Q: The target is a fibronectin type-III domain of human interleukin-27 receptor subunit alpha: APRSVAVSSIAGSTELLVTWQPGPGEPLEHVVDWARDGDPLEKLNWVRLPPGNLSALLPGNFTVGVPYRITVTAVSASGLASASSVWGFREELAPL

The starting binder is an antibody Fv: VH: QVQLVQSGAEVKKPGSSVKVSCKASGGTLDYYTISWVRQAPGQGLEYLGEVAPFFGYENYNKKFKGRVTITADKSTSTAYMELSSLRSEDTAVYYCARQRIVDYDGGGYDDYWGQGTMVTVSS VL: DVVMTQSPLSLPVTLGQPASISCRSSQSLVDRLELSAINWFQQRPGQSPRRLIYKLSIRASGVPDRFSGSGSGTDFTLKISRVEAEDVGVYYCMQEFLRPRTFGQGTKLEIK

Co-folded model of the target and the binder:
């Protein structure tokens, strides 16, 4: 499973930055998905990243102070998938 | 309104290459996935591959491994699909499609398709 | 590759009557990512495809509410509650999470 999943706010932006470290194995890709707590499947957003990427800038209009469940999934050639989840929040940061 | 406009029809000989363009008129390629799909005459849809330039992501259908290259030029909002080593079975209409990576408002869908480009491969 | 198998391949329907199209996957699709990546497309005669349903059950913009999608595991369904003349065309299911993306073989809907 991906390790050390972390979420950061960006000054002047409504987006969230997600970072992680690789888990064991050689994944073909990582998938980052997110949704607000309690949201149904149809509200789920996700992006695919090359196996060497360890961060993603999530293009969204995240609501300040609302918890989002953020999951990073490693997908292998064998079709096995392993995931790690964290809660993330957008903080209001002063624009430059 | 966004339109995806593809280059015109092509007639090619076996063994050659074709490069089809797809311009996002009135739109951008940022924060979108650009995919290519083909349809042989009288047949269904077949995925070739995709790029998501914002994330550096690309994936190709392994059936076409080594023959398909998909690229995007942000400055002109144009995507390209190049298919090499053409065979007669590559005769098809080739479509580009732009799909939003994120639907964060939950209400809208922003999936546009090009008009299609007929590629005919014959001796 | 995940094979998506549609049934029926040809669907003649009387105007105003319901229609149902089945799509069966060659492997179980139950994970949230897999289910969020189930789609239906419509291709009217002579036109490019357009997305009707995404994320299993969500209608794309401009798609009438007579269209609905559902399913889990290996069985997915597109329903049209009352078929109209403009609904003539070929309908495709597609899964886009497992690589490569794969389409069903298509269902031709026509008015009898």
């Amino acid at each position: 499973a991906p390790r050390s999943v972390a979420v950061s706010s960006i000054a002047g932006s409504t987006e969230l930055l997600v970072t992680w470290q690789p888990g064991p194995g050689e994944p073909l890709e990582h998938v980052v998905d997110w949704a607000r707590d309690g949201d149904p499947l149809e509200k789920l957003n996700w992006v695919r990243l090359p196996p060497g990427n360890l961060s993603a800038l999530l293009p969204g209009n995240f609501t300040v102070g609302v918890p989002y469940r953020i999951t990073v999934t490693a997908v292998s050639a064998s079709g096995l998938a392993s995931a790690s989840s964290v809660w993330g929040f957008r903080e209001e940061l002063a624009p430059l | 309104q966004v339109q995806l406009v593809q280059s015109g029809a092509e007639v090619k000989k076996p063994g050659s290459s074709v490069k089809v363009s797809c311009k996002a008129s009135g739109g951008t390629l940022d924060y979108y996935t650009i995919s290519w799909v083909r349809q042989a005459p009288g047949q269904g849809l077949e995925y070739l591959g995709e790029v998501a330039p914002f994330f550096g992501y690309e994936n190709y259908n392994k059936k076409f491994k080594g023959r398909v290259t998909i690229t995007a030029d942000k400055s002109t909002s144009t995507a390209y699909m190049e298919l090499s080593s053409l065979r007669s079975e590559d005769t098809a209409v080739y479509y580009c499609a732009r799909q939003r990576i994120v639907d964060y408002d939950g209400g809208g869908y922003d999936d546009y398709w090009g008009q299609g480009t007929m590629v005919t491969v014959s001796s | 590759d995940v094979v998506m198998t549609q049934s029926p391949l040809s669907l003649p329907v009387t105007l105003g009557q319901p229609a149902s199209i089945s799509c069966r996957s060659s492997q179980s699709l139950v994970d949230r990512l897999e289910l969020s990546a189930i789609n239906w497309f419509q291709q009217r005669p002579g036109q490019s495809p357009r997305r009707l349903i995404y994320k299993l059950s969500i209608r794309a913009s401009g798609v009438p509410d007579r269209f609905s999608g559902s399913g889990s595991g290996t069985d997915f369904t597109l329903k049209i509650s009352r078929v109209e003349a403009e609904d003539v065309g070929v309908y495709y299911c597609m899964q886009e999470f497992l690589r490569p993306r794969t389409f069903g073989q298509g269902t031709k809907l026509e008015i009898k």

Where does it sit?

A: It covers a sheet of target strands bearing V31, W46, V47 and L49, alongside the charged E29, D33 and R48, and reaches a short helix at L41 and a loop at P59. Binder residues are always marked heavy or light, and numbering is sequential along each chain. All structures and outcomes here are computed, and none is measured.

Q: Does light F97->Q leave binding unchanged?

A: No, predicted binding falls sharply. In CDR-L3, light F97 lies against target V31, W46 and R48, and its backbone hydrogen-bonds to R48. With glutamine, the binder has no reliable placement. A polar amide probably cannot replace the ring on this largely nonpolar patch, so the start remains the working design.

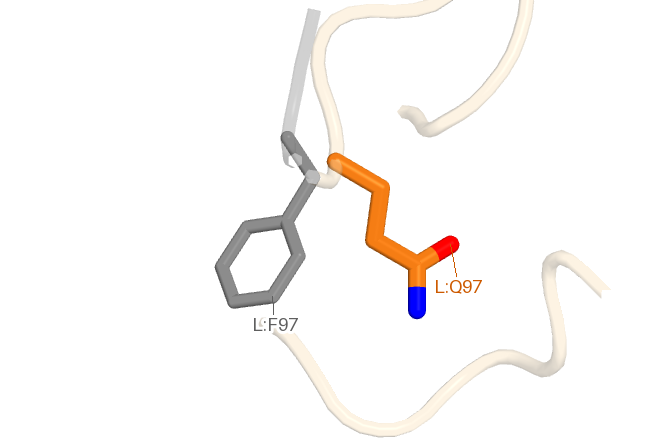
Light F97->Q, with the old binder overlaid on the new pose, the old side chain gray and the new orange; target residues, blue elsewhere, are too distant to draw. Dashes in these pictures mark polar contacts in a single prediction; the discussion ignores those that don't recur across predictions.

Q: Assume light L33->P is introduced. Is binding predicted to drop?

A: Yes, it is predicted to drop steeply. Light L33, in CDR-L1, rests on target V31, D33 and W46, whereas the proline variant cannot be placed with confidence. Proline may both shorten the side chain's reach and distort the loop. Leucine stays.

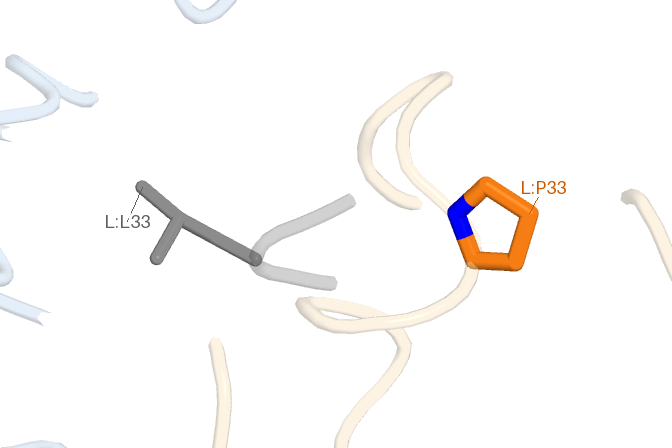
Light L33->P, with the old binder overlaid on the new pose and no target residue near enough to draw.

Q: What is the expected affinity change for heavy F55->Y?

A: An increase is expected, and this becomes the working design. The CDR-H2 ring still touches target V47 and L49, and its backbone still bonds to N53. It gives up target P59 but gains a hydrogen bond to the backbone of L57. The added hydroxyl plausibly anchors a ring that already fits.

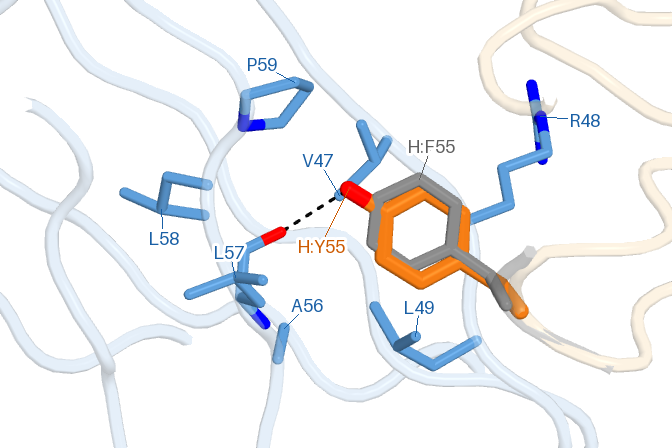
Heavy F55->Y among target V47, L49, L57, P59 and their neighbours.

Q: Should heavy I101->L be considered a gain-of-binding variant?

A: No, it is predicted to be neutral, so isoleucine stays. Heavy I101, in CDR-H3, rests against target V47, while leucine only grazes W46 and V47. Elsewhere, light R32 trades its salt bridge with target D33 for hydrogen bonds to the backbone of D39 and P40. These changes may offset one another.

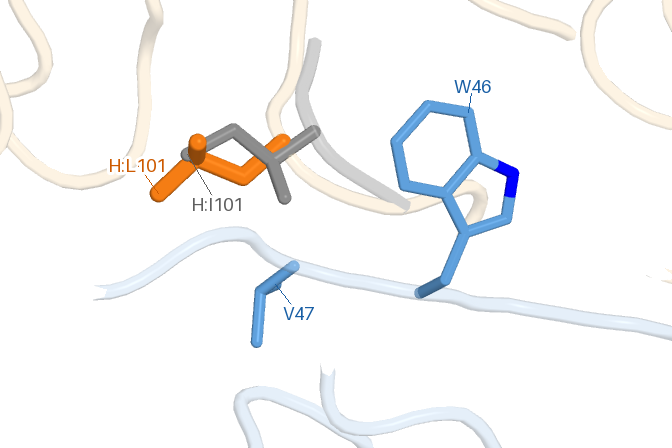
Heavy I101->L beside target W46 and V47.

Q: Up, down, or flat: binding after light D31->H?

A: Up, by prediction, and the mutation joins the working design. The CDR-L1 aspartate has no lasting target contact. Histidine reaches target L80, which light F97 now touches too. A ring probably suits that nonpolar neighbour better than a carboxylate does, though removing the charge could matter in itself.

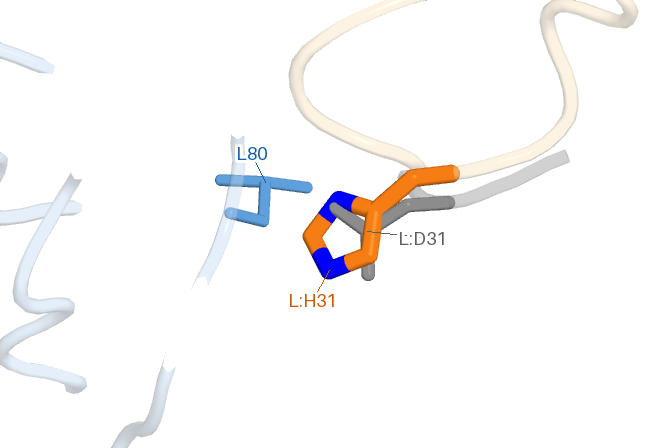
Light D31->H beside target L80.

Q: Is the binder worse after heavy Y57->M than the working design is?

A: Yes, it is predicted to bind far worse. Heavy Y57, in CDR-H2, hydrogen-bonds to target E29 and R48 and lies against both, as well as L49 and P50. Methionine still touches target R48, L49 and P50 but makes neither bond. This charged spot seems to need more than hydrophobic bulk, so tyrosine stays.

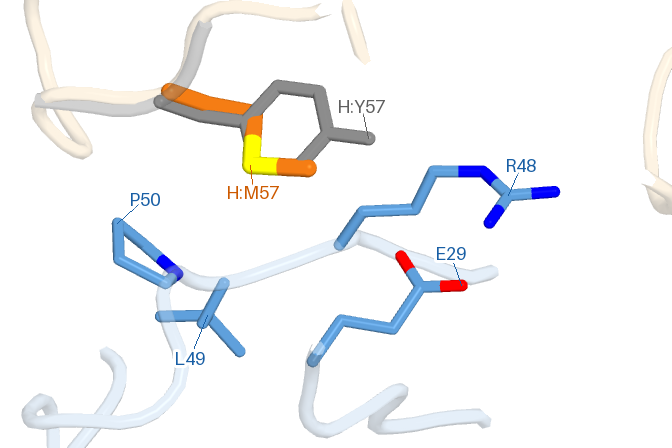
Heavy Y57->M with target E29, R48, L49 and P50.

Q: Does light F97->L leave binding unchanged?

A: No, modelled binding goes down, and the mutation is dropped. Leucine preserves the backbone hydrogen bond to target R48 but loses the ring's packing against V31, W46, R48 and L80. Being hydrophobic is apparently not enough without the ring's breadth.

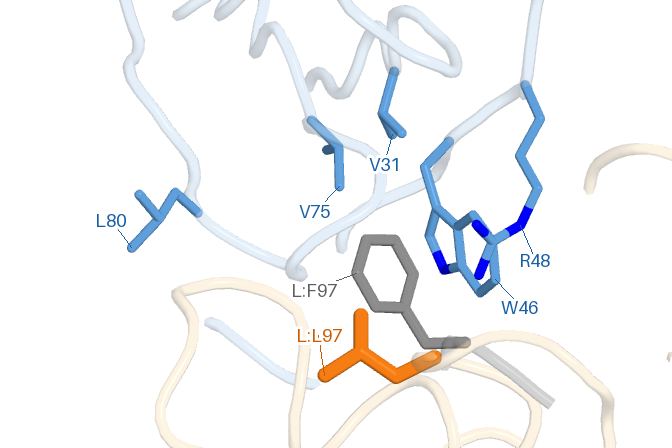
Light F97->L with target V31, W46, R48, V75 and L80.

Q: Suppose light F97->I is introduced. Is binding predicted to drop?

A: Yes, a drop is predicted. Isoleucine merely brushes target R48, losing both the ring's packing and the backbone hydrogen bond. Together with glutamine and leucine, this suggests the patch favors a flat aromatic side chain. Phenylalanine stays.

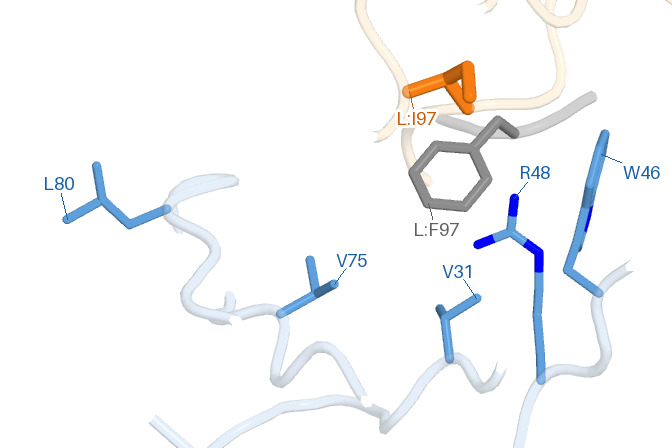
Light F97->I with target V31, W46, R48, V75 and L80.

Q: What affinity change is expected for light R32->E?

A: None to speak of is predicted, so arginine stays. Light R32, in CDR-L1, forms a salt bridge with target D33, touches L44 and hydrogen-bonds to T71. Glutamate pairs with target R69 instead. The target offers a partner for either charge here, which may explain why the reversal is tolerated.

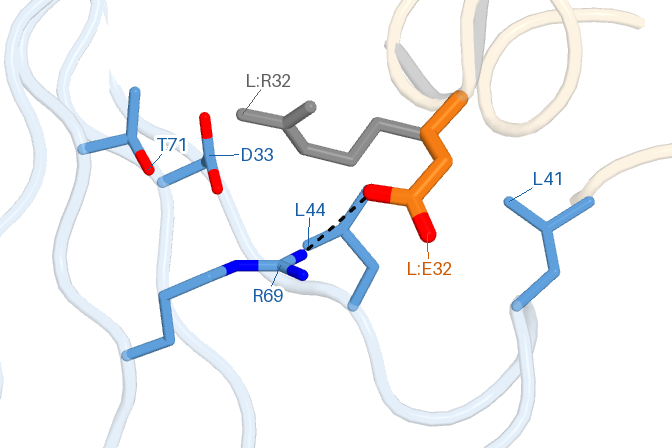
Light R32->E with target D33, L41, L44, R69 and T71.

Q: Does light R99->E count as a gain-of-binding variant?

A: No, it is predicted to lose binding and is set aside. Light R99, in CDR-L3, lies against target R48 despite their like charges. Glutamate keeps that contact and adds a salt bridge, which looks favorable locally. However, light H31 leaves target L80, and light R32 loses target L44 and T71. Those losses may outweigh the new pairing.

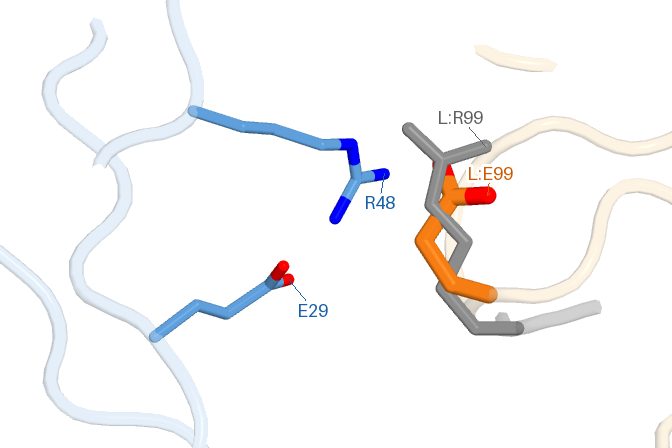
Light R99->E with target E29 and R48.

Q: Is binding up, down, or flat after light L33->F?

A: Down, in the prediction. Phenylalanine retains leucine's contacts with target V31, D33 and W46 and adds L44. Meanwhile light R32 loses target L44, and light H31 loses target L80. The larger ring may displace its neighbours. Given the proline result too, leucine seems well sized, and it stays.

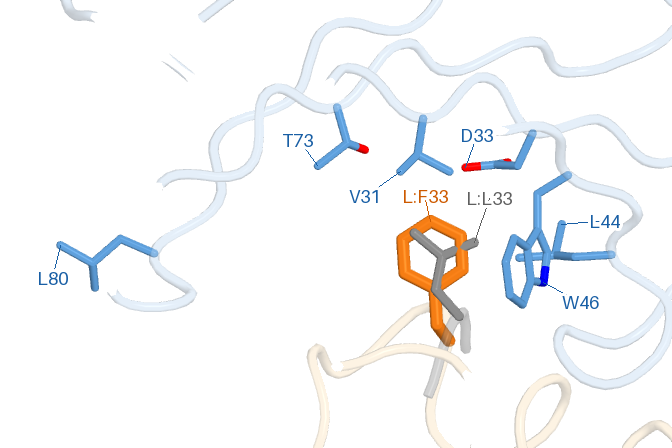
Light L33->F with target V31, D33, L44, W46, T73 and L80.

Q: Does light S36->T make a worse binder than the working design?

A: Yes, predicted binding is far worse, so serine stays. Both side chains at this CDR-L1 position touch target L41 and hydrogen-bond to W46, so the local contacts do not explain the fall. The extra methyl might shift the fit, since contacts with target A56, G60 and L80 are lost elsewhere.

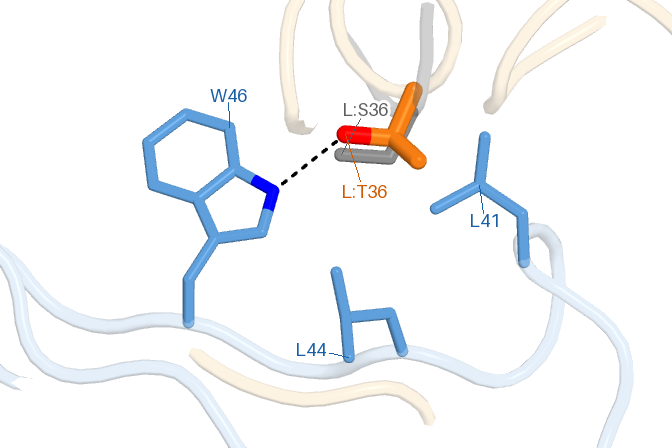
Light S36->T with target L41, L44 and W46.

Q: Is binding unchanged by light L35->I?

A: No, computed binding goes down, and leucine stays. Light L35, in CDR-L1, rests on target L41, while isoleucine holds no steady contact. Other light residues gain contacts with target L41, but heavy F54 loses target L57 and heavy Y55 loses its bond to target N53. Branching next to the backbone may unsettle the wider fit.

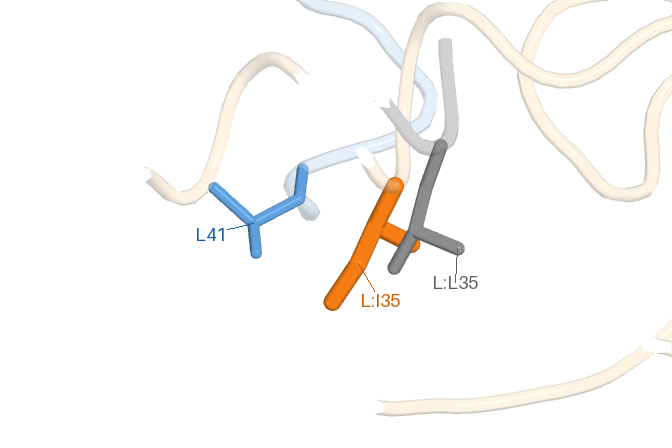
Light L35->I beside target L41.

Q: Assume light E34->L is introduced. Is binding predicted to drop?

A: Yes, it is predicted to drop, so glutamate stays. Light E34, in CDR-L1, only skims target L80. Leucine settles against it, but light A37 loses target W46. The contacts give no clear explanation, though they show that more packing on target L80 need not help.

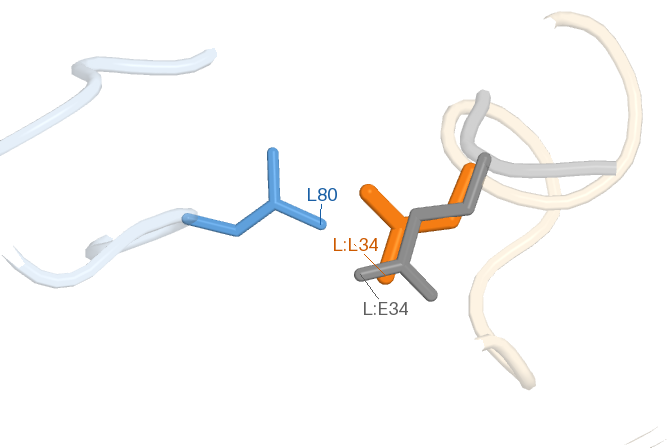
Light E34->L beside target L80.

Q: What is the expected affinity change for heavy A52->T?

A: A slight increase is expected, and the working design takes the mutation. Neither residue at this CDR-H2 position keeps a steady hold on the target. Heavy I101 moves from target V47 to P59, so the benefit may be indirect, perhaps through how the heavy loops settle together.

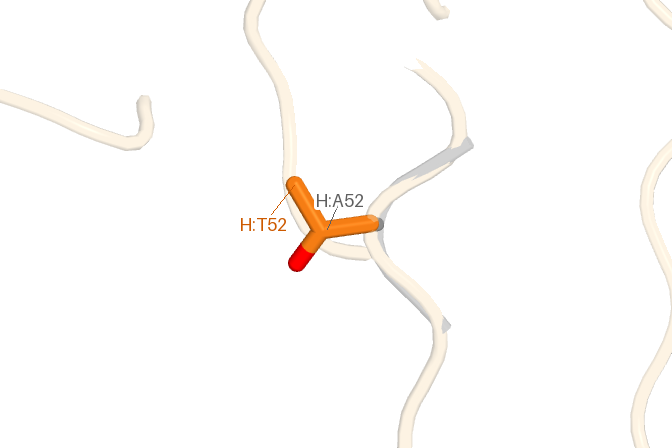
Heavy A52->T, with no target residue near enough to draw.

Q: Which design is best overall?

A: The one carrying heavy A52->T / heavy F55->Y / light D31->H. It is predicted to bind far better than the start, and its interface is modelled with confidence. Its sequence is: VH: QVQLVQSGAEVKKPGSSVKVSCKASGGTLDYYTISWVRQAPGQGLEYLGEVTPFYGYENYNKKFKGRVTITADKSTSTAYMELSSLRSEDTAVYYCARQRIVDYDGGGYDDYWGQGTMVTVSS VL: DVVMTQSPLSLPVTLGQPASISCRSSQSLVHRLELSAINWFQQRPGQSPRRLIYKLSIRASGVPDRFSGSGSGTDFTLKISRVEAEDVGVYYCMQEFLRPRTFGQGTKLEIK

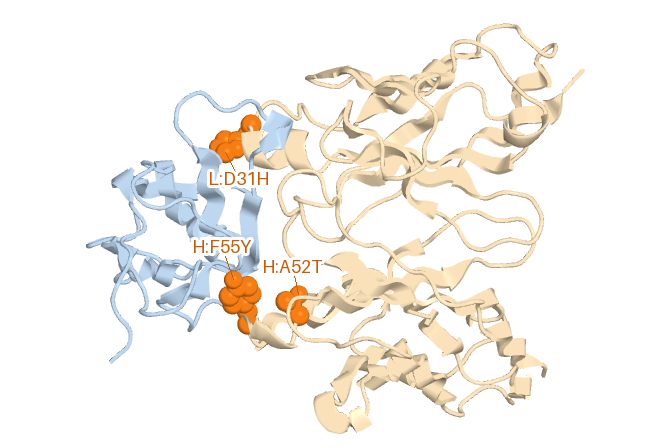
The whole final complex, with the target pale blue, the binder pale orange and the side chains that differ from the start as orange spheres.

Q: What does this target want from a binder?

A: The predictions favor aromatic rings across its sheet: phenylalanine at light 97 over target V31, W46 and R48, tyrosine at heavy 57 bonding to target E29 and R48, and tyrosine at heavy 55 reaching the backbone of target L57. In CDR-L1 they favor leucines at light 33 and 35 and a small serine at light 36, around target W46 and L41.

They also prefer histidine at light 31, although its contact with target L80 is not a steady part of the final interface, and slightly prefer threonine at heavy 52. Light 32 accepts arginine or glutamate, and heavy 101 isoleucine or leucine.

They disfavor removing the rings at light 97 or heavy 57, and putting proline, extra bulk or branching near the backbone into the close-fitting parts of CDR-L1. They also caution against adding a salt bridge or hydrophobic contact, as at light 99 and light 34, when existing contacts give way elsewhere.